Side-chain changes in a nanobody against a Sciscionella DUF190 protein

The target was a DUF190 domain-containing protein from Sciscionella, possibly a single domain of it: MERVRLTIYVSDRETWHGAPLYAEIVHRARRAGLAGATVQHGIEGFGTHRRVHTEHVFRLNDELPMVITIVDEAEPVSEFVRDLEELPLEGMMTLEHVELLEH

The starting nanobody, numbered sequentially along its chain, was: QVQLQESGGGLVQAGGSLRLSCAASGNTYIILSMGWYRQAPGKERELVASIFSERNIYYADSVKGRFTISRDNAKNTVYLQMNSLKPEDTAVYYCAAGTGIDRRTKRLPLSEVDYWGQGTQVTVSS

The predicted pose of the binder on its target:
């Protein structure tokens, strides 16, 4: 079984029906039965708008990068990526192969 | 490890058509997007078209309405149908594959290309 890491970059200011977009993505991952999703706050970064996003800047520059990581089998993750097409996701998404260590 | 193999290039008269194909093999399950770049002599490599899904396709302005990109996921193959060819379309065409995509622009930018084909020459005579 091939396993992948899906990484999704999204602004904490993006929304879907009044709720944070990153939360909607996590809720969809849970409903799809994926093994798990981790959300991390980025401290500093930039995206396609060429602005540096940082929480060190005073609140006038208040977009923060969020990183969502999902590790699961390649086929369920591929189906999940297709399910996200309706969301107004503007950031990067990436896939990479991973090997699980067995104990 | 992903390998890309192009085919379908050649010599054609202006106004003609060609269909390029690119078959992917190896660890194809990590490919999110595929596309075509081209490079004319003395010019920078430029993105022609890229595809993430049927609803997420990018075309360069210079080829819109003339070129159509499509993907057969069962065969891990991407196609570029090139119609109404012009002499300025003359270039080496490279298949490109990436493990990421920019959802806003729907592009496969040069910095996100992880795998390249060897290129296929397209020559359009006047």
């Amino acid at each position: 079984m091939e396993r992948v890491r899906l990484t999704i970059y999204v602004s904490d200011r993006e929304t879907w029906h009044g709720a944070p977009l990153y939360a909607e993505i996590v809720h969809r991952a849970r409903r799809a039965g994926l093994a798990g999703a981790t959300v991390q706050h980025g401290i500093e970064g930039f995206g396609t708008h060429r602005r540096v996003h940082t929480e060190h800047v005073f609140r006038l520059n208040d977009e923060l990068p969020m990183v969502i990581t999902i590790v699961d089998e390649a086929e369920p993750v591929s189906e999940f990526v297709r399910d996200l097409e309706e969301l107004p996701l503007e950031g990067m998404m990436t896939l990479e192969h991973v090997e699980l260590l067995e104990h | 490890q992903v390998q890309l193999q192009e085919s379908g290039g050649g010599l054609v008269q202006a106004g003609g058509s060609l269909r390029l194909s690119c078959a992917a093999s190896g660890n194809t399950y990590i490919i999110l997007s595929m596309g075509w770049y081209r490079q004319a002599p003395g010019k920078e490599r430029e993105l022609v078209a890229s595809i993430f899904s049927e609803r997420n396709i990018y075309y360069a302005d210079s080829v819109k309405g003339r070129f159509t990109i499509s993907r057969d996921n069962a065969k891990n193959t991407v196609y570029l149908q090139m119609n109404s060819l012009k002499p300025e379309d003359t270039a080496v065409y490279y298949c490109a594959a990436g493990t990421g995509i920019d959802r806003r622009t729907k592009r496969l930018p040069l910095s996100e290309v992880d795998y390249w084909g060897q290129g296929t020459q397209v020559t359009v005579s006047s």

All structures and binding effects described here came from computation, and none was measured in a laboratory.

The first step changed Arg104→Leu in the binder's CDR3, and computed binding went down. The arginine had hydrogen-bonded to the target's Thr48 and lain against its Glu90, with which it also shared a backbone hydrogen bond. The leucine variant could not be placed reliably, so its contacts were unknown, but a nonpolar side chain probably suited these polar neighbours poorly. The starting design remained the template, the best design so far and the basis for the next change.

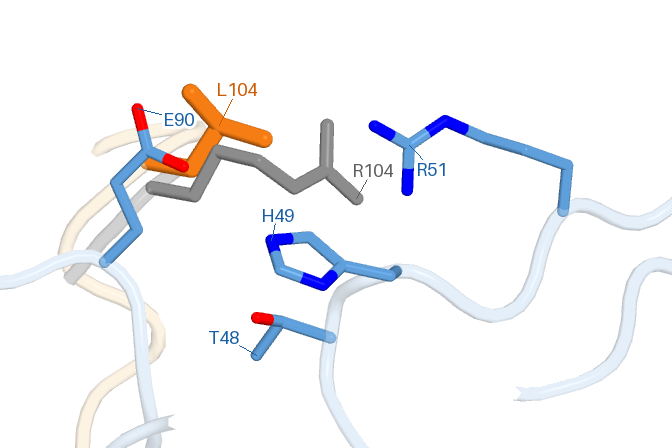
Arg104→Leu near target Thr48, His49, Arg51 and Glu90, with the old side chain gray, the new one orange and target residues blue. Here and below, any dashes link polar atoms that lie close in one sampled model; some don't hold up in repeat predictions, and the text doesn't count them.

Ser53→Tyr, in CDR2, was predicted to be deleterious. The serine had hydrogen-bonded to Glu85 on a target helix. Tyrosine also has a hydroxyl, but carries it at the end of a large ring that may not have fitted. No dependable pose emerged, and serine stayed.

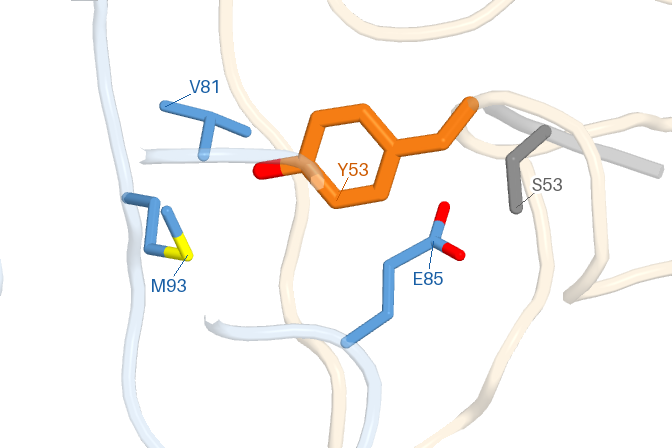
Ser53→Tyr beside target Val81, Glu85 and Met93.

With Arg104→Asn, the design was expected to be a weaker binder. Its position on the target was uncertain, but the result suggested that polarity alone could not replace the arginine between the target's Thr48 and Glu90. Asparagine, like leucine, lacks arginine's reach and positive charge.

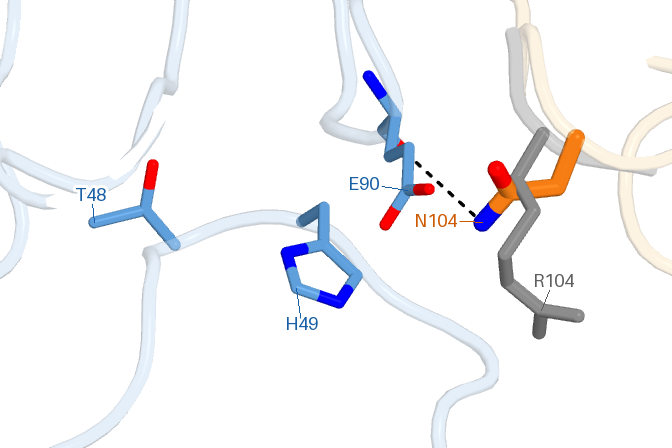
Arg104→Asn near target Thr48, His49 and Glu90.

Leu32→Met, in CDR1, was predicted to be neutral. Both side chains rested on the target strand at Met93, Thr94 and Leu95, so a similarly sized hydrophobic residue seemed to serve equally well. A few contacts elsewhere dropped away, including a hydrogen bond from binder Arg104 to target Thr48, at no evident net cost. The template kept its leucine.

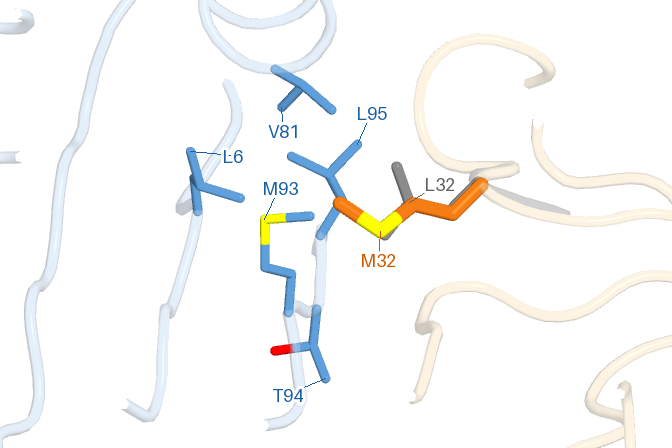
Leu32→Met among target Leu6, Val81, Met93, Thr94 and Leu95.

Computed binding fell sharply with Ile30→His. This CDR1 isoleucine had lain against Glu96 and His97, farther along the same target strand. The variant yielded no trustworthy complex. A flat, polar ring was perhaps a poor substitute for an aliphatic side chain there.

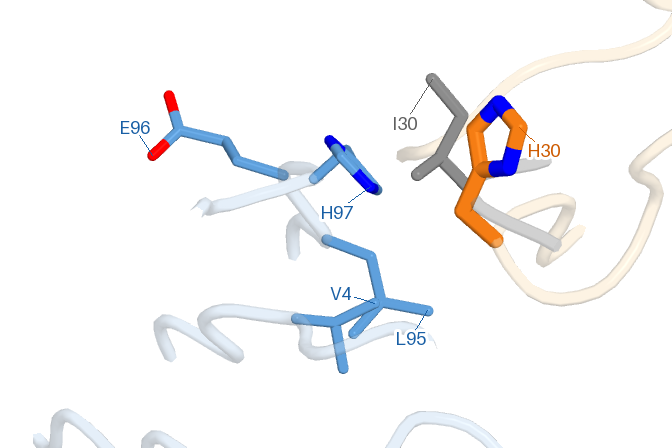
Ile30→His near target Val4, Leu95, Glu96 and His97.

Leu32→Ala was predicted to be strongly deleterious, and left the binding pose unresolved. Alanine's methyl group presumably could not cover the target's Met93, Thr94 and Leu95 as leucine and methionine had, which pointed to a need for hydrophobic bulk.

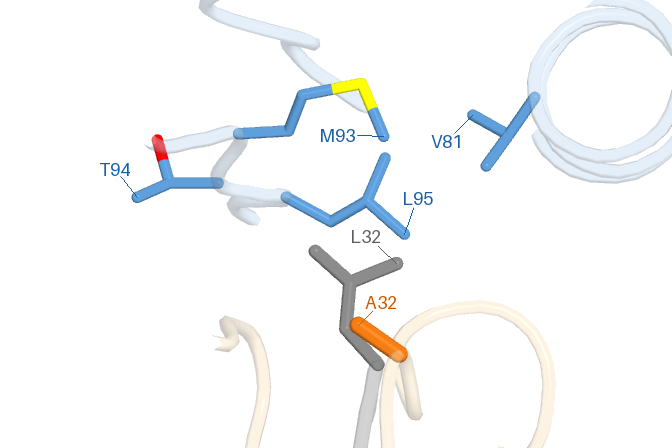
Leu32→Ala beside target Val81, Met93, Thr94 and Leu95.

The Ser53→Asn variant was expected to be a weaker binder. Asparagine could in principle have donated a hydrogen bond to the target's Glu85, as serine did, but no reliable arrangement was found. Together with the tyrosine result, this suggested that the site favoured a very small side chain.

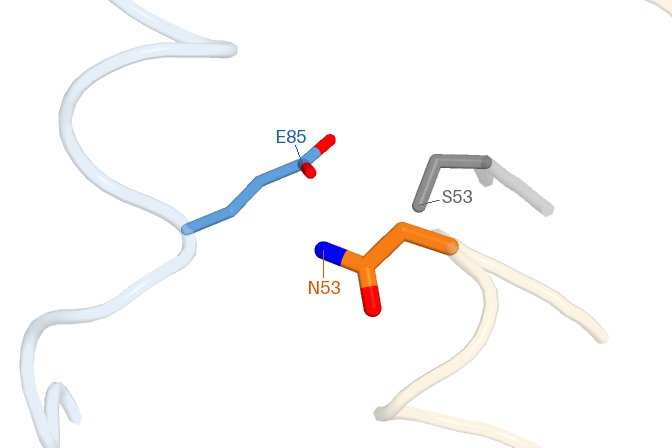
Ser53→Asn next to target Glu85.

Tyr29→Ser, in CDR1, was predicted to be beneficial, and this design became the template. The tyrosine had hydrogen-bonded to the target's Glu2 and His97 and had also touched Val4 and Ala74. Serine retained only the bond to Glu2, while binder Leu32 gained a contact with Val81 on the target helix. The lost contacts made the gain hard to explain, although removing the ring may have let CDR1 settle more comfortably.

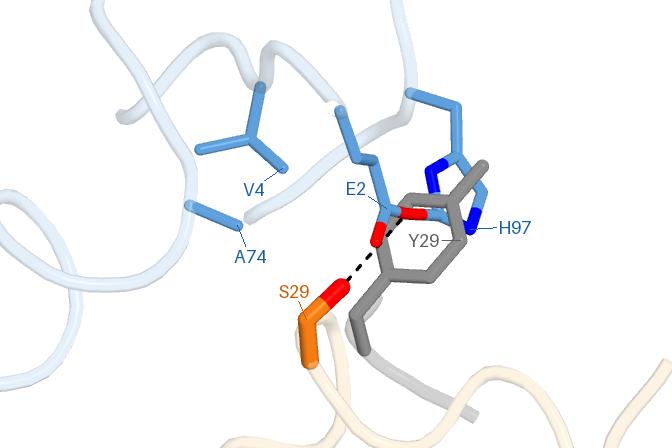
Tyr29→Ser near target Glu2, Val4, Ala74 and His97.

Leu32→Ala was tried again on the new template, and computed binding dropped steeply. Here the leucine had bridged the target's helix and strand, touching Val81 as well as Met93, Thr94 and Leu95. The alanine variant again had no settled pose, so the apparent need for bulk held with either residue at binder position 29.

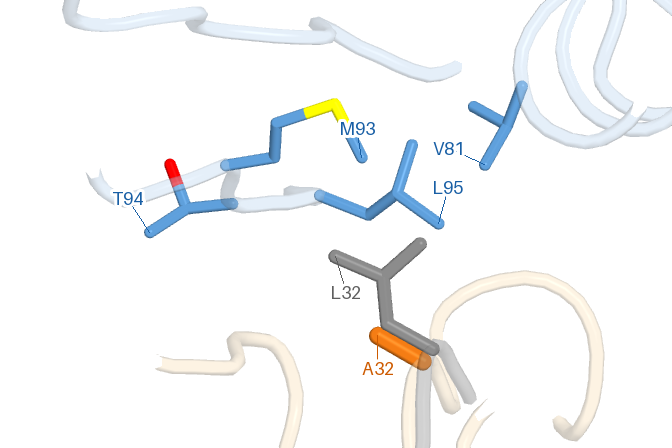
Leu32→Ala on the Ser29 template, beside target Val81, Met93, Thr94 and Leu95.

Arg107→Phe, in CDR3, gave what was expected to be a much weaker binder. Neither residue touched the target consistently. Elsewhere, binder Leu32 lost its contact with target Val81, and binder Ser53 recovered a hydrogen bond to target Glu85 that the template lacked. These shifts did not account for so large a drop. One possibility was that the arginine helped maintain the shape of CDR3.

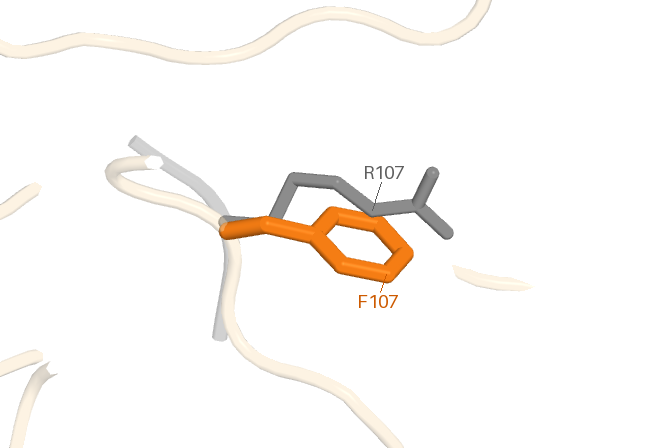
Arg107→Phe, with the old binder laid onto the new pose and no target residue close enough to be drawn.

Computed binding went down with Glu112→Asp, also in CDR3. The glutamate had only grazed the target's Met92, and aspartate, one carbon shorter, made no lasting contact. Binder Leu32 lost target Val81, while binder Ser53 gained its bond to target Glu85 and binder Ile101 came against target Met93. Since the charge was unchanged, length seemed to matter, though these mixed contacts left the reason unclear.

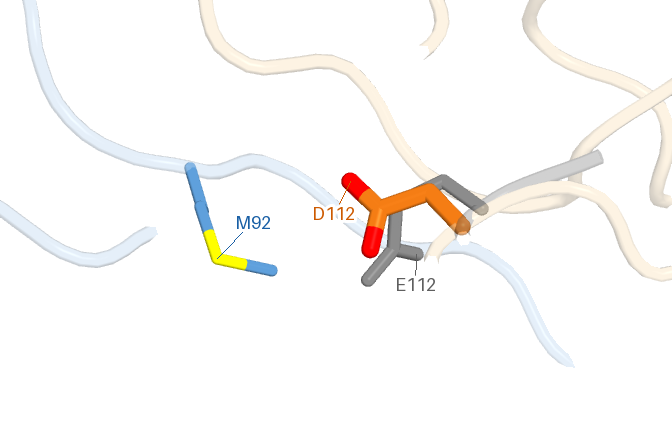
Glu112→Asp near target Met92.

Ile30→Leu left computed binding about the same. In this template the isoleucine had touched the target's Leu95, Glu96 and His97, and leucine kept the latter two while trading Leu95 for Val4. The site appeared to accept either branched hydrocarbon, and isoleucine was retained.

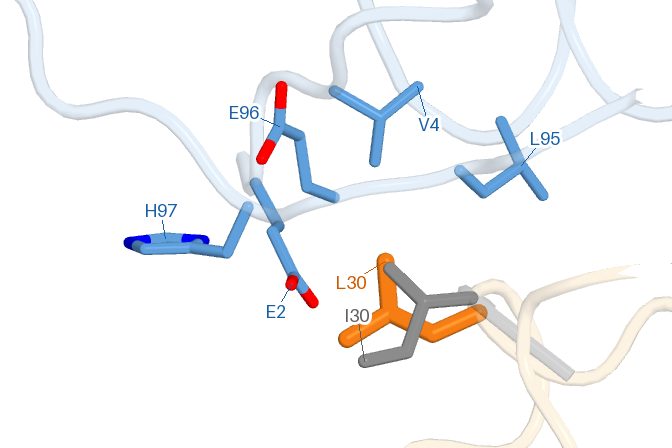
Ile30→Leu among target Glu2, Val4, Leu95, Glu96 and His97.

Ser29→Leu was predicted to be deleterious. Leucine gave up the hydrogen bond to the target's Glu2 and leaned on Ala74 and Glu75 instead. Serine had now outperformed both a large aromatic residue and an aliphatic one, suggesting that a small hydrogen-bond donor suited this acidic neighbourhood better than extra packing did.

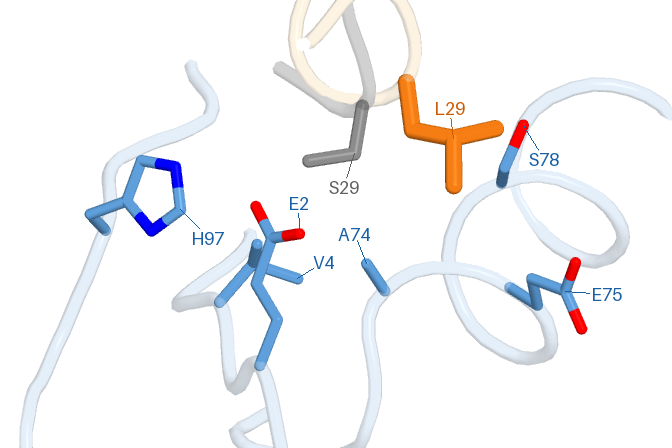
Ser29→Leu near target Glu2, Val4, Ala74, Glu75, Ser78 and His97.

After Ile30→Pro, the design was expected to be a far weaker binder. No credible pose showed what became of the contacts with the target's Leu95, Glu96 and His97. Proline is nonpolar, but it is short and restricts the backbone, so it may have both lost packing and distorted CDR1.

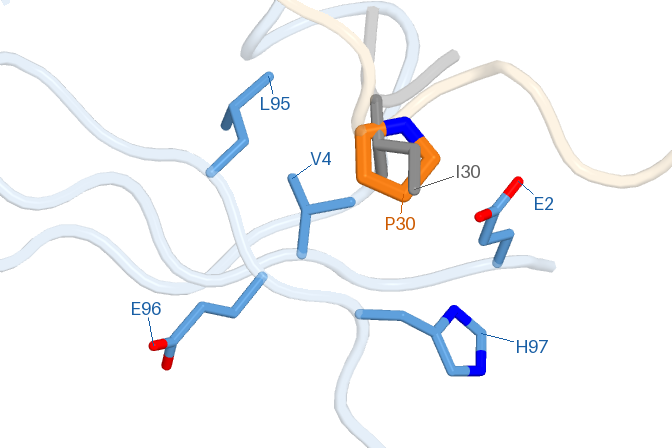
Ile30→Pro near target Glu2, Val4, Leu95, Glu96 and His97.

Ile101→Met, in CDR3, lowered computed binding. The backbone hydrogen bond to the target's Met93 survived. Binder Leu32 lost target Val81, and binder Ser53 exchanged packing against target Glu85 for a hydrogen bond. The contacts offered no clear cause, but β-branched isoleucine favours an extended backbone and may have supported pairing with the target strand better.

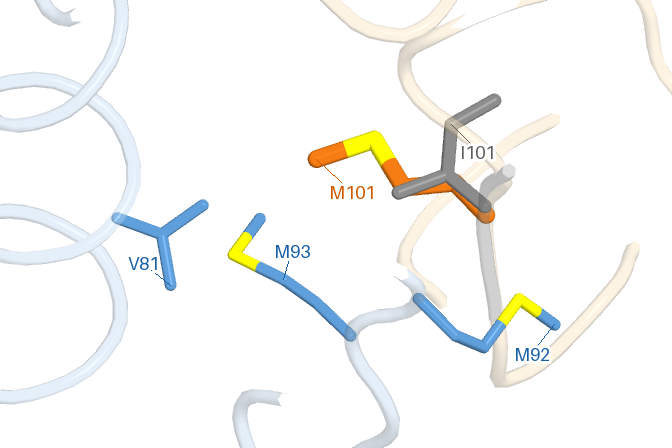
Ile101→Met beside target Val81, Met92 and Met93.

Computed binding went up with Arg103→Met, in CDR3, and the change was carried into the template. The arginine had hydrogen-bonded to the backbone of the target's Glu85 and Leu87. Methionine gave up those bonds but still lay against Leu89, Glu90 and Met93 and kept the backbone bond to Gly91. Binder Ser53 and Asn56 now hydrogen-bonded to target Glu85, and binder Ile101 touched target Met93, although Ser53 no longer packed against Glu85 and Leu32 lost Val81. Methionine plausibly filled this partly hydrophobic site without the cost of burying a charge.

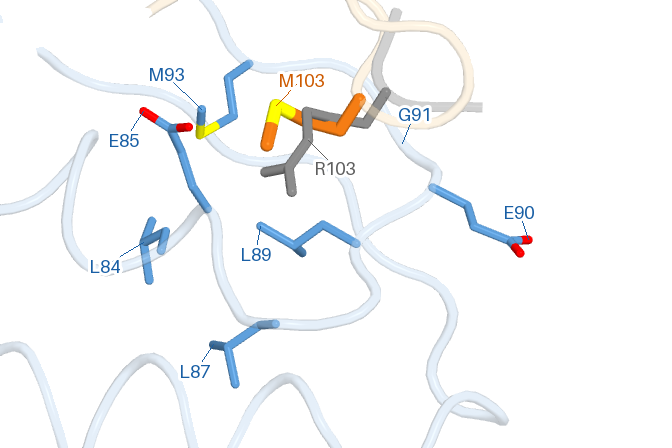
Arg103→Met among target Leu84, Glu85, Leu87, Leu89, Glu90, Gly91 and Met93.

The best design overall carried Tyr29→Ser/Arg103→Met and was expected to be a much stronger binder than the starting nanobody, with moderate confidence in its modelled interface. Its sequence was: QVQLQESGGGLVQAGGSLRLSCAASGNTSIILSMGWYRQAPGKERELVASIFSERNIYYADSVKGRFTISRDNAKNTVYLQMNSLKPEDTAVYYCAAGTGIDMRTKRLPLSEVDYWGQGTQVTVSS

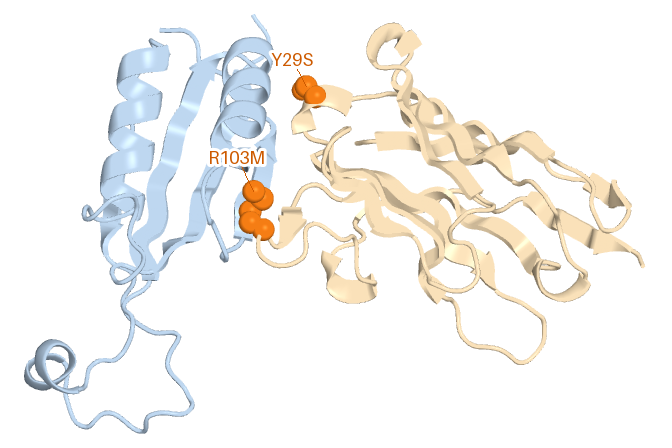
The whole final complex, with the target pale blue, the binder pale orange and the side chains that differ from the start shown as orange spheres.

The predictions favoured a binder that paired with the target's strand and the loop leading into it. Binder residues 99, 101 and 103 made backbone hydrogen bonds to target Leu95, Met93 and Gly91, respectively. Around that pairing, the preferred binder side chains were hydrophobic: isoleucine or leucine at 30, leucine or methionine at 32, isoleucine at 101 and methionine at 103.

Near the target's glutamates, the predictions favoured serine at binder positions 29 and 53, facing Glu2 and Glu85, and arginine at 104, beside Glu90. The binder's Phe52 also rested on the target helix, where its Arg55 formed a salt bridge and its Asn56 a hydrogen bond with Glu85, though none of these three was varied.

The modelled results argued against histidine or proline at binder position 30, alanine at 32, bulkier residues at 29 or 53, methionine at 101, and leucine or asparagine at 104. They also favoured keeping the binder's Arg107 and Glu112, even though those residues had little or no contact with the target.